Designing a minibinder against a LIM domain protein from Tylenchina

Target sequence: MFGTAQDPAIVDCAICEKRVEHADKFVVEKEIIHKDCFKCALCGTRLQVGFCAMELSLYNRYGPRWYCSLICAHQPQAVKEAKLKEMGISVRQPKTKKEN

Starting binder, 81 residues: GRYYRFNYYSPVSGSYVRVFVPARLAEYRLRFVLRVEGRRVLPDVETESREAYREARRLLRRLGLRYRLRLVSKLPRASNQ

Predicted complex (target, then binder):
């Protein structure tokens, strides 16, 4: 048996962390995601680039998430964070200063 | 289509919100300004161009967006990155 087969064209979705096939690939803000994962993290509606927004603090702590640009994006941060926790999304490793 | 990205500091969320808008709307030197009404945060759209005002109003109406659109004499902080 040969060693592990690797396919550099297969990457994990930045939102659901499952493999993204090339046909389902969508790139936004240098993140690779499934087309079907591009939904508002608060209300669940399907998003389009041009009608979406990110909250940068939550992006840093929980990974990339997008919101409806006109209402959900501007809700209090605590409301958006509570929804992420309800969905079982874990805080990523905190960004701590290691040196300098 | 083409899109423009810009950051607003939201006092309600306590962080920067990066908004993605259609390039057509961004071509008119528009500023999105947060207006707080109770527990809702609503974006207003400010512009200093009459043609941008008319086009933004038409676009917002087509999209069903109830933004308050304002024509101002000068946009504050128009080009900070």
């Amino acid at each position: 048996m040969f060693g592990t087969a690797q396919d550099p064209a297969i990457v994990d979705c930045a939102i659901c962390e499952k493999r993204v096939e090339h046909a389902d690939k969508f790139v936004v803000e240098k993140e690779i995601i499934h087309k079907d994962c591009f939904k508002c993290a608060l209300c669940g509606t399907r998003l389009q680039v041009g009608f979406c927004a990110m909250e940068l603090s939550l992006y840093n702590r929980y990974g990339p998430r997008w919101y409806c640009s006109l209402i959900c994006a501007h809700q209090p941060q605590a409301v958006k964070e509570a929804k992420l926790k309800e969905m079982g999304i874990s805080v990523r490793q905190p960004k701590t200063k290691k040196e300098n | 289509g083409r899109y423009y990205r810009f950051n607003y500091y939201s006092p309600v969320s306590g962080s920067y919100v990066r908004v993605f808008v259609p390039a057509r709307l961004a071509e008119y030197r528009l500023r999105f300004v947060l207006r707080v009404e109770g527990r809702r945060v609503l974006p207003d759209v400010e512009t200093e161009s009459r043609e941008a005002y008319r086009e933004a109003r038409r676009l917002l109406r087509r999209l069903g967006l109830r933004y308050r659109l304002r024509l101002v004499s000068k946009l504050p902080r128009a080009s900070n990155q």

The target is a LIM zinc-binding domain-containing protein. The site takes in its strands K25–V28 and C52–E55, the loops beside them, and a stretch of helix and loop from S69 to K80. All structures and binding effects described here are inferred by computation, not observed in experiments. The starting binder has no reliably predicted position on the target. Each step changes binder residues in the parent sequence, meaning the best design so far.

Step 1 combines Y3H in the first strand, R18E in the second and L34P in the first helix, and it ranks lower. Neither version docks convincingly, so contacts cannot explain the drop. Proline tends to break helices, which makes L34P one suspect. The parent stays.

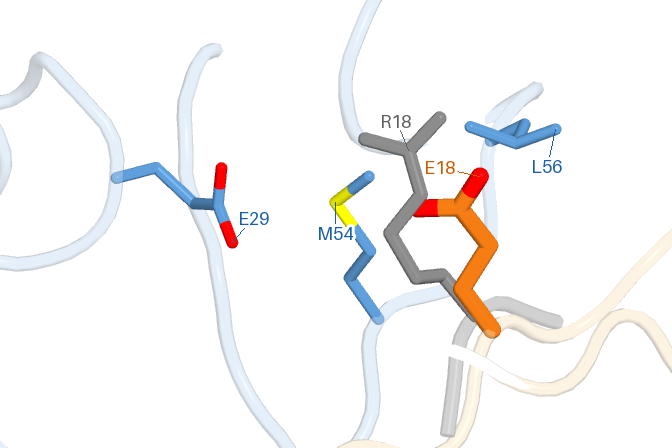
R18E near target E29, M54 and L56, with the old side chain gray, the new one orange and target residues blue. Only one of the repeated predictions is pictured each time, with dashes for its possible hydrogen bonds; the description keeps to bonds found in a majority of the models.

Step 2 tries V12Y in a loop and F20L in the second strand, leaving predicted binding about the same. One side chain gains a ring and the other loses one, but the binder still finds no definite placement. Neither change is kept.

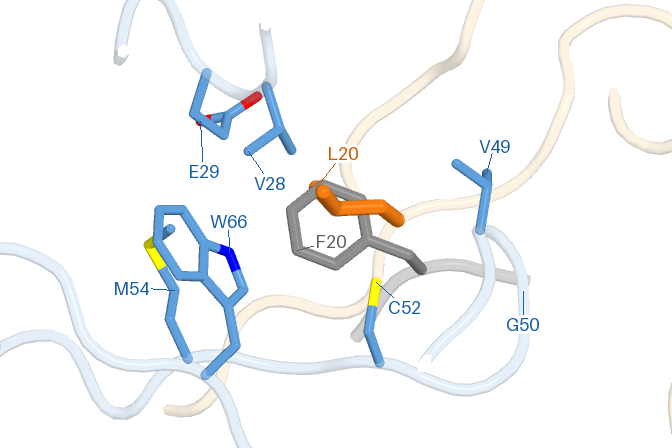
F20L with target V28, E29, V49, G50, C52 and M54.

Step 3 introduces Y16L, V17I, V36M and E48D, and is predicted to strengthen binding. A well-defined complex appears. In the second strand, binder L16 pairs its backbone with target L56, rests against that leucine and makes a backbone hydrogen bond to target S57. Binder I17 meets target A73, while M36 in the first helix and D48 in a loop make no lasting contact. Aliphatic side chains plausibly suit these nonpolar partners and help the strands pair, though no change is tested alone. All four enter the parent sequence.

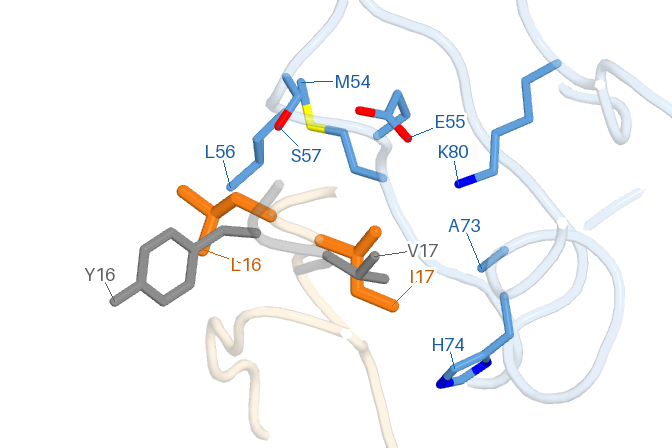
Y16L and V17I among target M54, E55, L56, S57, A73 and H74.

Step 4, with F20D, F32V and L65F, is a far poorer predicted binder. In the parent, F20 lies against target E29, G50, C52, A53 and M54 and pairs its backbone with C52. Binder F32 in the first helix covers target L70, and loop residue L65 touches target I71. The variant has no dependable placement. Aspartate near E29 may be repelled, and valine offers L70 less surface than a ring does. The changes are dropped.

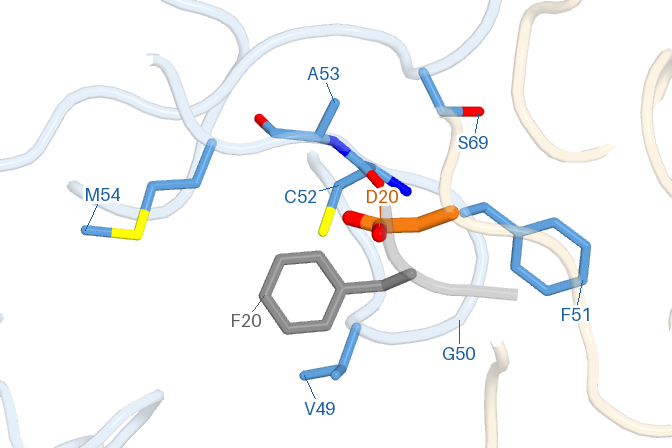
F20D overlaid on the earlier design's pose, with target G50, C52, A53 and M54.

Step 5 makes R5E, L34F and L63E, which are predicted to impair binding. Before the changes, R5 in the first strand forms a salt bridge with target E29, L34 contacts target H74, and L63 in the second helix contacts target L70. Afterward the docking is uncertain. Reversing the charge opposite E29 and placing an acid beside a leucine are both plausible causes. The parent is retained.

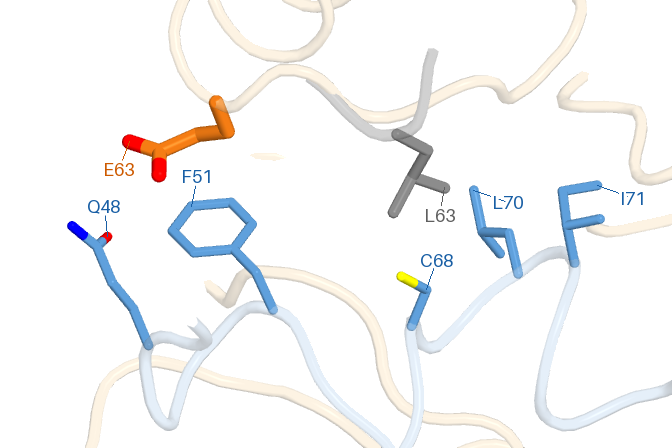
L63E overlaid on the earlier design's pose, with target F51, L70 and I71.

In step 6, the first-strand changes Y3W and N7T rank far higher. Y3 touches target V49, whereas W3 covers both V49 and G50. A broad indole ring may suit this loop because glycine leaves its backbone exposed. Position 7 only grazes target L56 with either residue.

The binder also shifts. Its V19 gains target A53, its R29 hydrogen-bonds to the target G50 backbone, and its A78 reaches target V49, while its F20 leaves target C52 and A53. The gain may belong to this whole rearrangement. Both changes are carried forward.

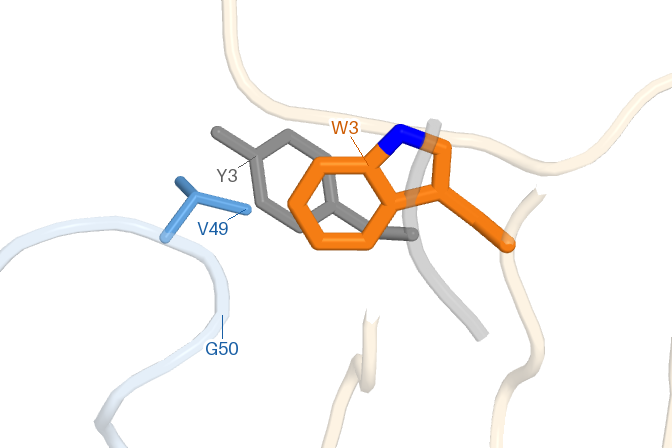
Y3W beside target V49 and G50.

Step 7 brings L16Q, F20L, E37A and N80G, and is predicted to weaken binding. Q16 stays paired with target L56 but loses the bond to S57. Position 20 trades contact with target V49 for a backbone bond to G50, A37 in the first helix gives up target H74, and position 80 still just brushes target K25 and F26. Binder G14 and S15 also lose their hydrogen bonds to target Q77, and new contacts with target E55 and H74 apparently do not compensate. The parent stands.

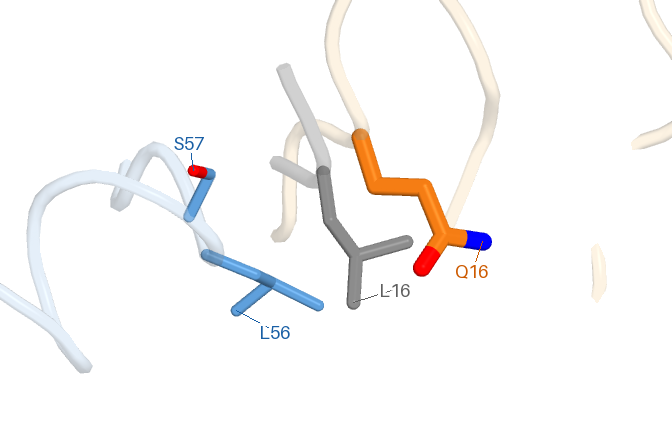
L16Q beside target L56 and S57.

With F20S, F32L and S79D, step 8 ranks far lower. The parent holds target V49 with F20 and L70 with F32, and pairs the backbone of tail residue S79 with target V27. The variant cannot be placed with confidence. Removing both aromatic rings may leave too little nonpolar contact, and as in step 4, a smaller residue at 32 accompanies the loss. Nothing is kept.

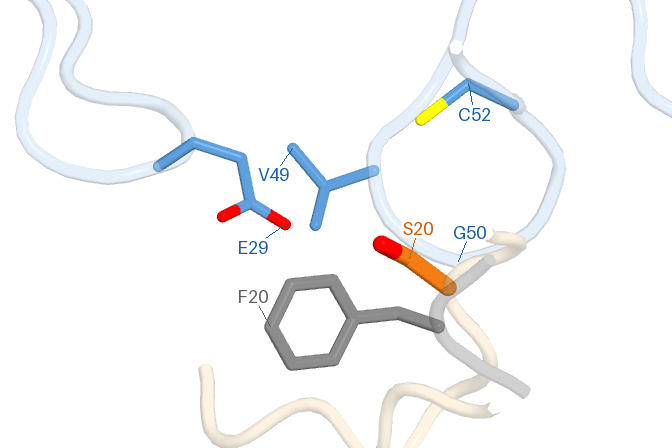
F20S with target E29, V49, G50 and C52.

Step 9 pairs R5A with F20N and is predicted to impair binding severely. Alanine cannot make the salt bridge to target E29, asparagine replaces the ring that meets target V49, and no clear complex remains. The step cannot separate the two effects, and both changes are discarded.

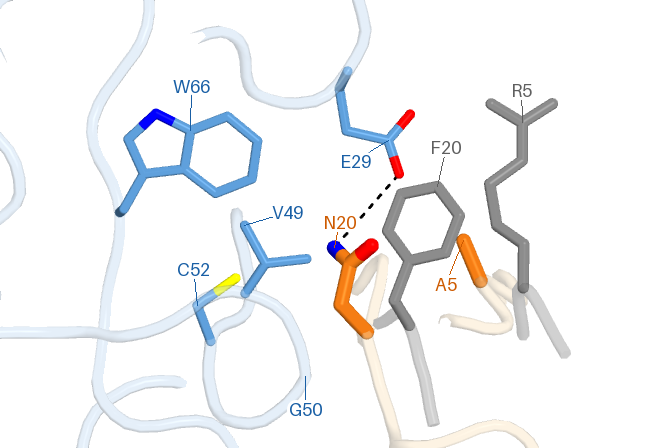
R5A and F20N with target E29, V49, G50 and C52.

Step 10 tests Y8K, F20M, E37L and Q81L, giving a much poorer predicted binder. Y8 in the first strand both lies against target H74 and hydrogen-bonds to it, while K8 hardly reaches it. L37 also loses H74. M20 exchanges target V49 for a backbone bond to G50, and L81 loses a faint contact with target K25 and V27. The weakened hold on the histidine is a likely contributor. The parent carries on.

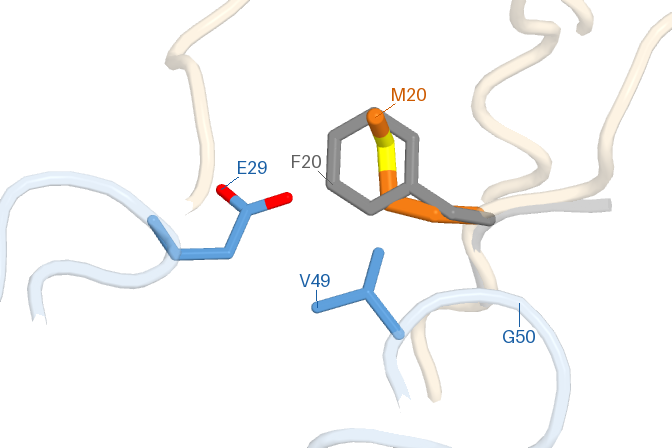
F20M with target E29, V49 and G50.

For step 11, L16I and F20I make no appreciable difference to predicted binding. I16 preserves the contacts with target L56 and S57. I20 swaps target V49 for the G50 backbone bond, while binder I17 gains target A73 and binder F32 gains target I71. The same swap at 20 appears in steps 7 and 10, so their other changes look more responsible for those losses. The parent is unchanged.

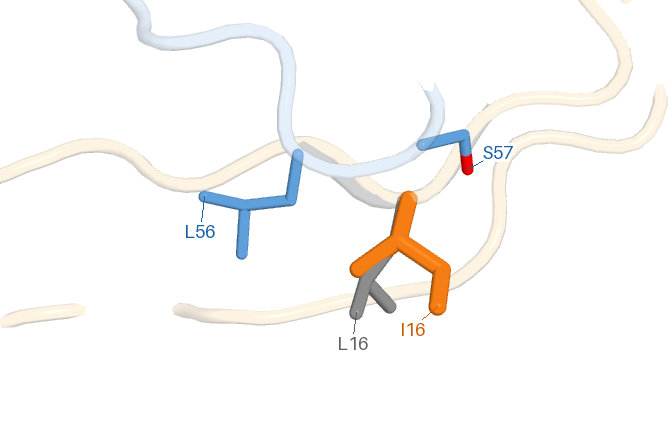
L16I beside target L56 and S57.

Step 12 applies Y8F, S10T, S13Q and A78V, and is predicted to weaken binding sharply. In the parent, Y8 hydrogen-bonds to target H74 and S10 skims it. Loop residue S13 sits against H74 and pairs its backbone with target Q77, and A78 fits against target V28 and V49. The variant has no settled position. Phenylalanine lacks the hydroxyl of tyrosine, and the other three changes add bulk where space may be short. All are dropped.

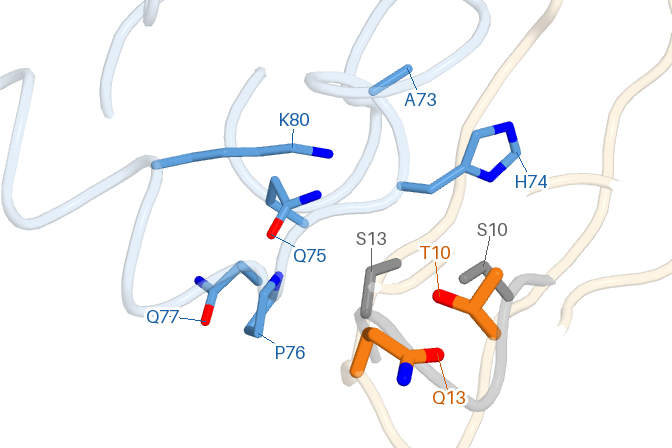
S10T and S13Q near target A73, H74, Q75, P76 and Q77.

W3L, R5N and L16V make up step 13, which ranks much lower. L3 keeps target V49 but not G50, N5 loses target E29, and V16 retains the contacts of leucine. The binder slides, returning F20 to target C52 and losing its own V19, L25 and R29 contacts with target A53, F51 and G50. This partly reverses step 6, supporting a role for the large ring at 3, although the missing salt bridge may matter too. The parent remains.

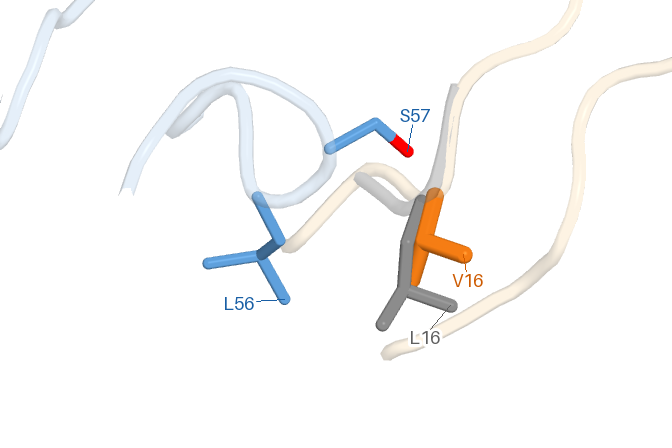
L16V beside target L56 and S57.

Step 14 joins S13Q with M36Q and is a far poorer predicted binder. S13 contacts target H74 and Q77, M36 has no persistent partner, and the variant no longer docks reliably. Since step 12 shares S13Q, glutamine may be too large for this loop, though an effect of M36Q on the helix cannot be excluded. Neither is adopted.

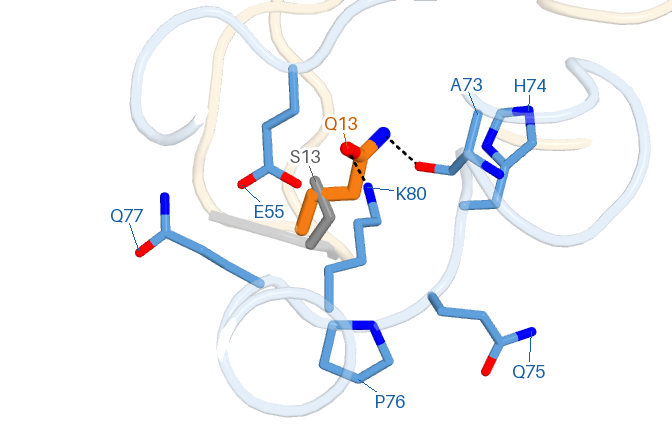
S13Q near target E55, A73, H74, P76 and Q77.

Step 15 uses L16V and S79D, and ranks about level with the parent sequence. V16 keeps the contacts with target L56 and S57. D79 keeps the backbone pairing with target V27 and also leans against it. Backbone bonds can survive side-chain swaps, which may explain the tolerance and suggests these changes did not drive the losses in steps 8 and 13. The parent is kept.

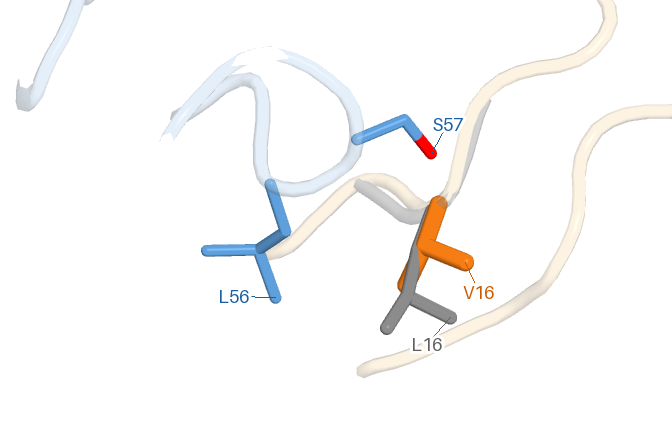
L16V with target L56 and S57.

In step 16, F20N, R29F and P43F are predicted to improve binding. N20 leaves target V49 and hydrogen-bonds to target E29, a good partner for an amide. Binder F29 gives up arginine's bond to the target G50 backbone and lays its ring on target L70. F43 in the third strand stays clear of the target. Binder F32 also gains target I71, and S79 adds contacts with target F26 and V27. F20N accompanies a large loss in step 9, but here R5 is intact and the helix has an extra ring, so context probably matters. All three changes are kept.

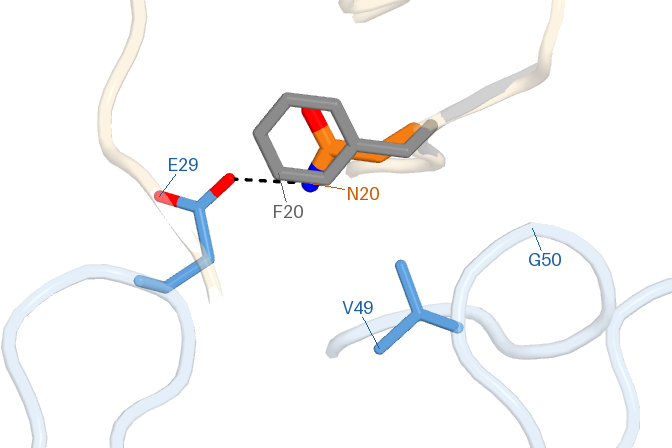
F20N with target E29, V49 and G50.

This design is the best overall and ranks far above the start, with a confidently predicted interface. It carries Y3W, N7T, Y16L, V17I, F20N, R29F, V36M, P43F and E48D.

Final sequence: GRWYRFTYYSPVSGSLIRVNVPARLAEYFLRFVLRMEGRRVLFDVETDSREAYREARRLLRRLGLRYRLRLVSKLPRASNQ

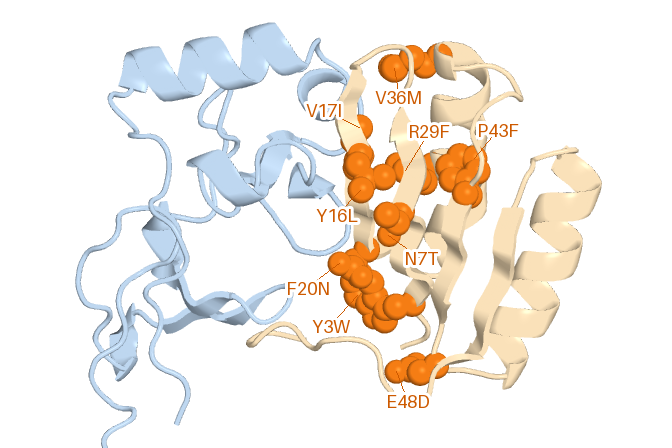
The final complex, with the target pale blue, the binder pale orange and side chains that differ from the start as orange spheres.

The predictions favor a binder that pairs backbones with the target and covers the nonpolar patches nearby. Binder L16 and R18 pair with target L56 and M54, S13 with target Q77, and S79 with target V27. Position 16 accepts leucine, isoleucine or valine, and 79 accepts serine or aspartate. The favored side chains are a large aromatic at 3 for target V49 and G50, arginine at 5 for target E29, and aromatics at 28, 29 and 32 for target L70. Target H74 is met by tyrosine at 8, a small residue at 13, and nonpolar I17 and M36. Position 20 can be nonpolar or, in the final setting, an amide that bonds to target E29.

The predictions argue against removing the positive charge at 5, putting acids opposite target E29 or L70, shrinking the rings at 3 and 32, replacing the tyrosine at 8, and enlarging 13. Because every step combines changes, these preferences are inferences from patterns rather than isolated effects.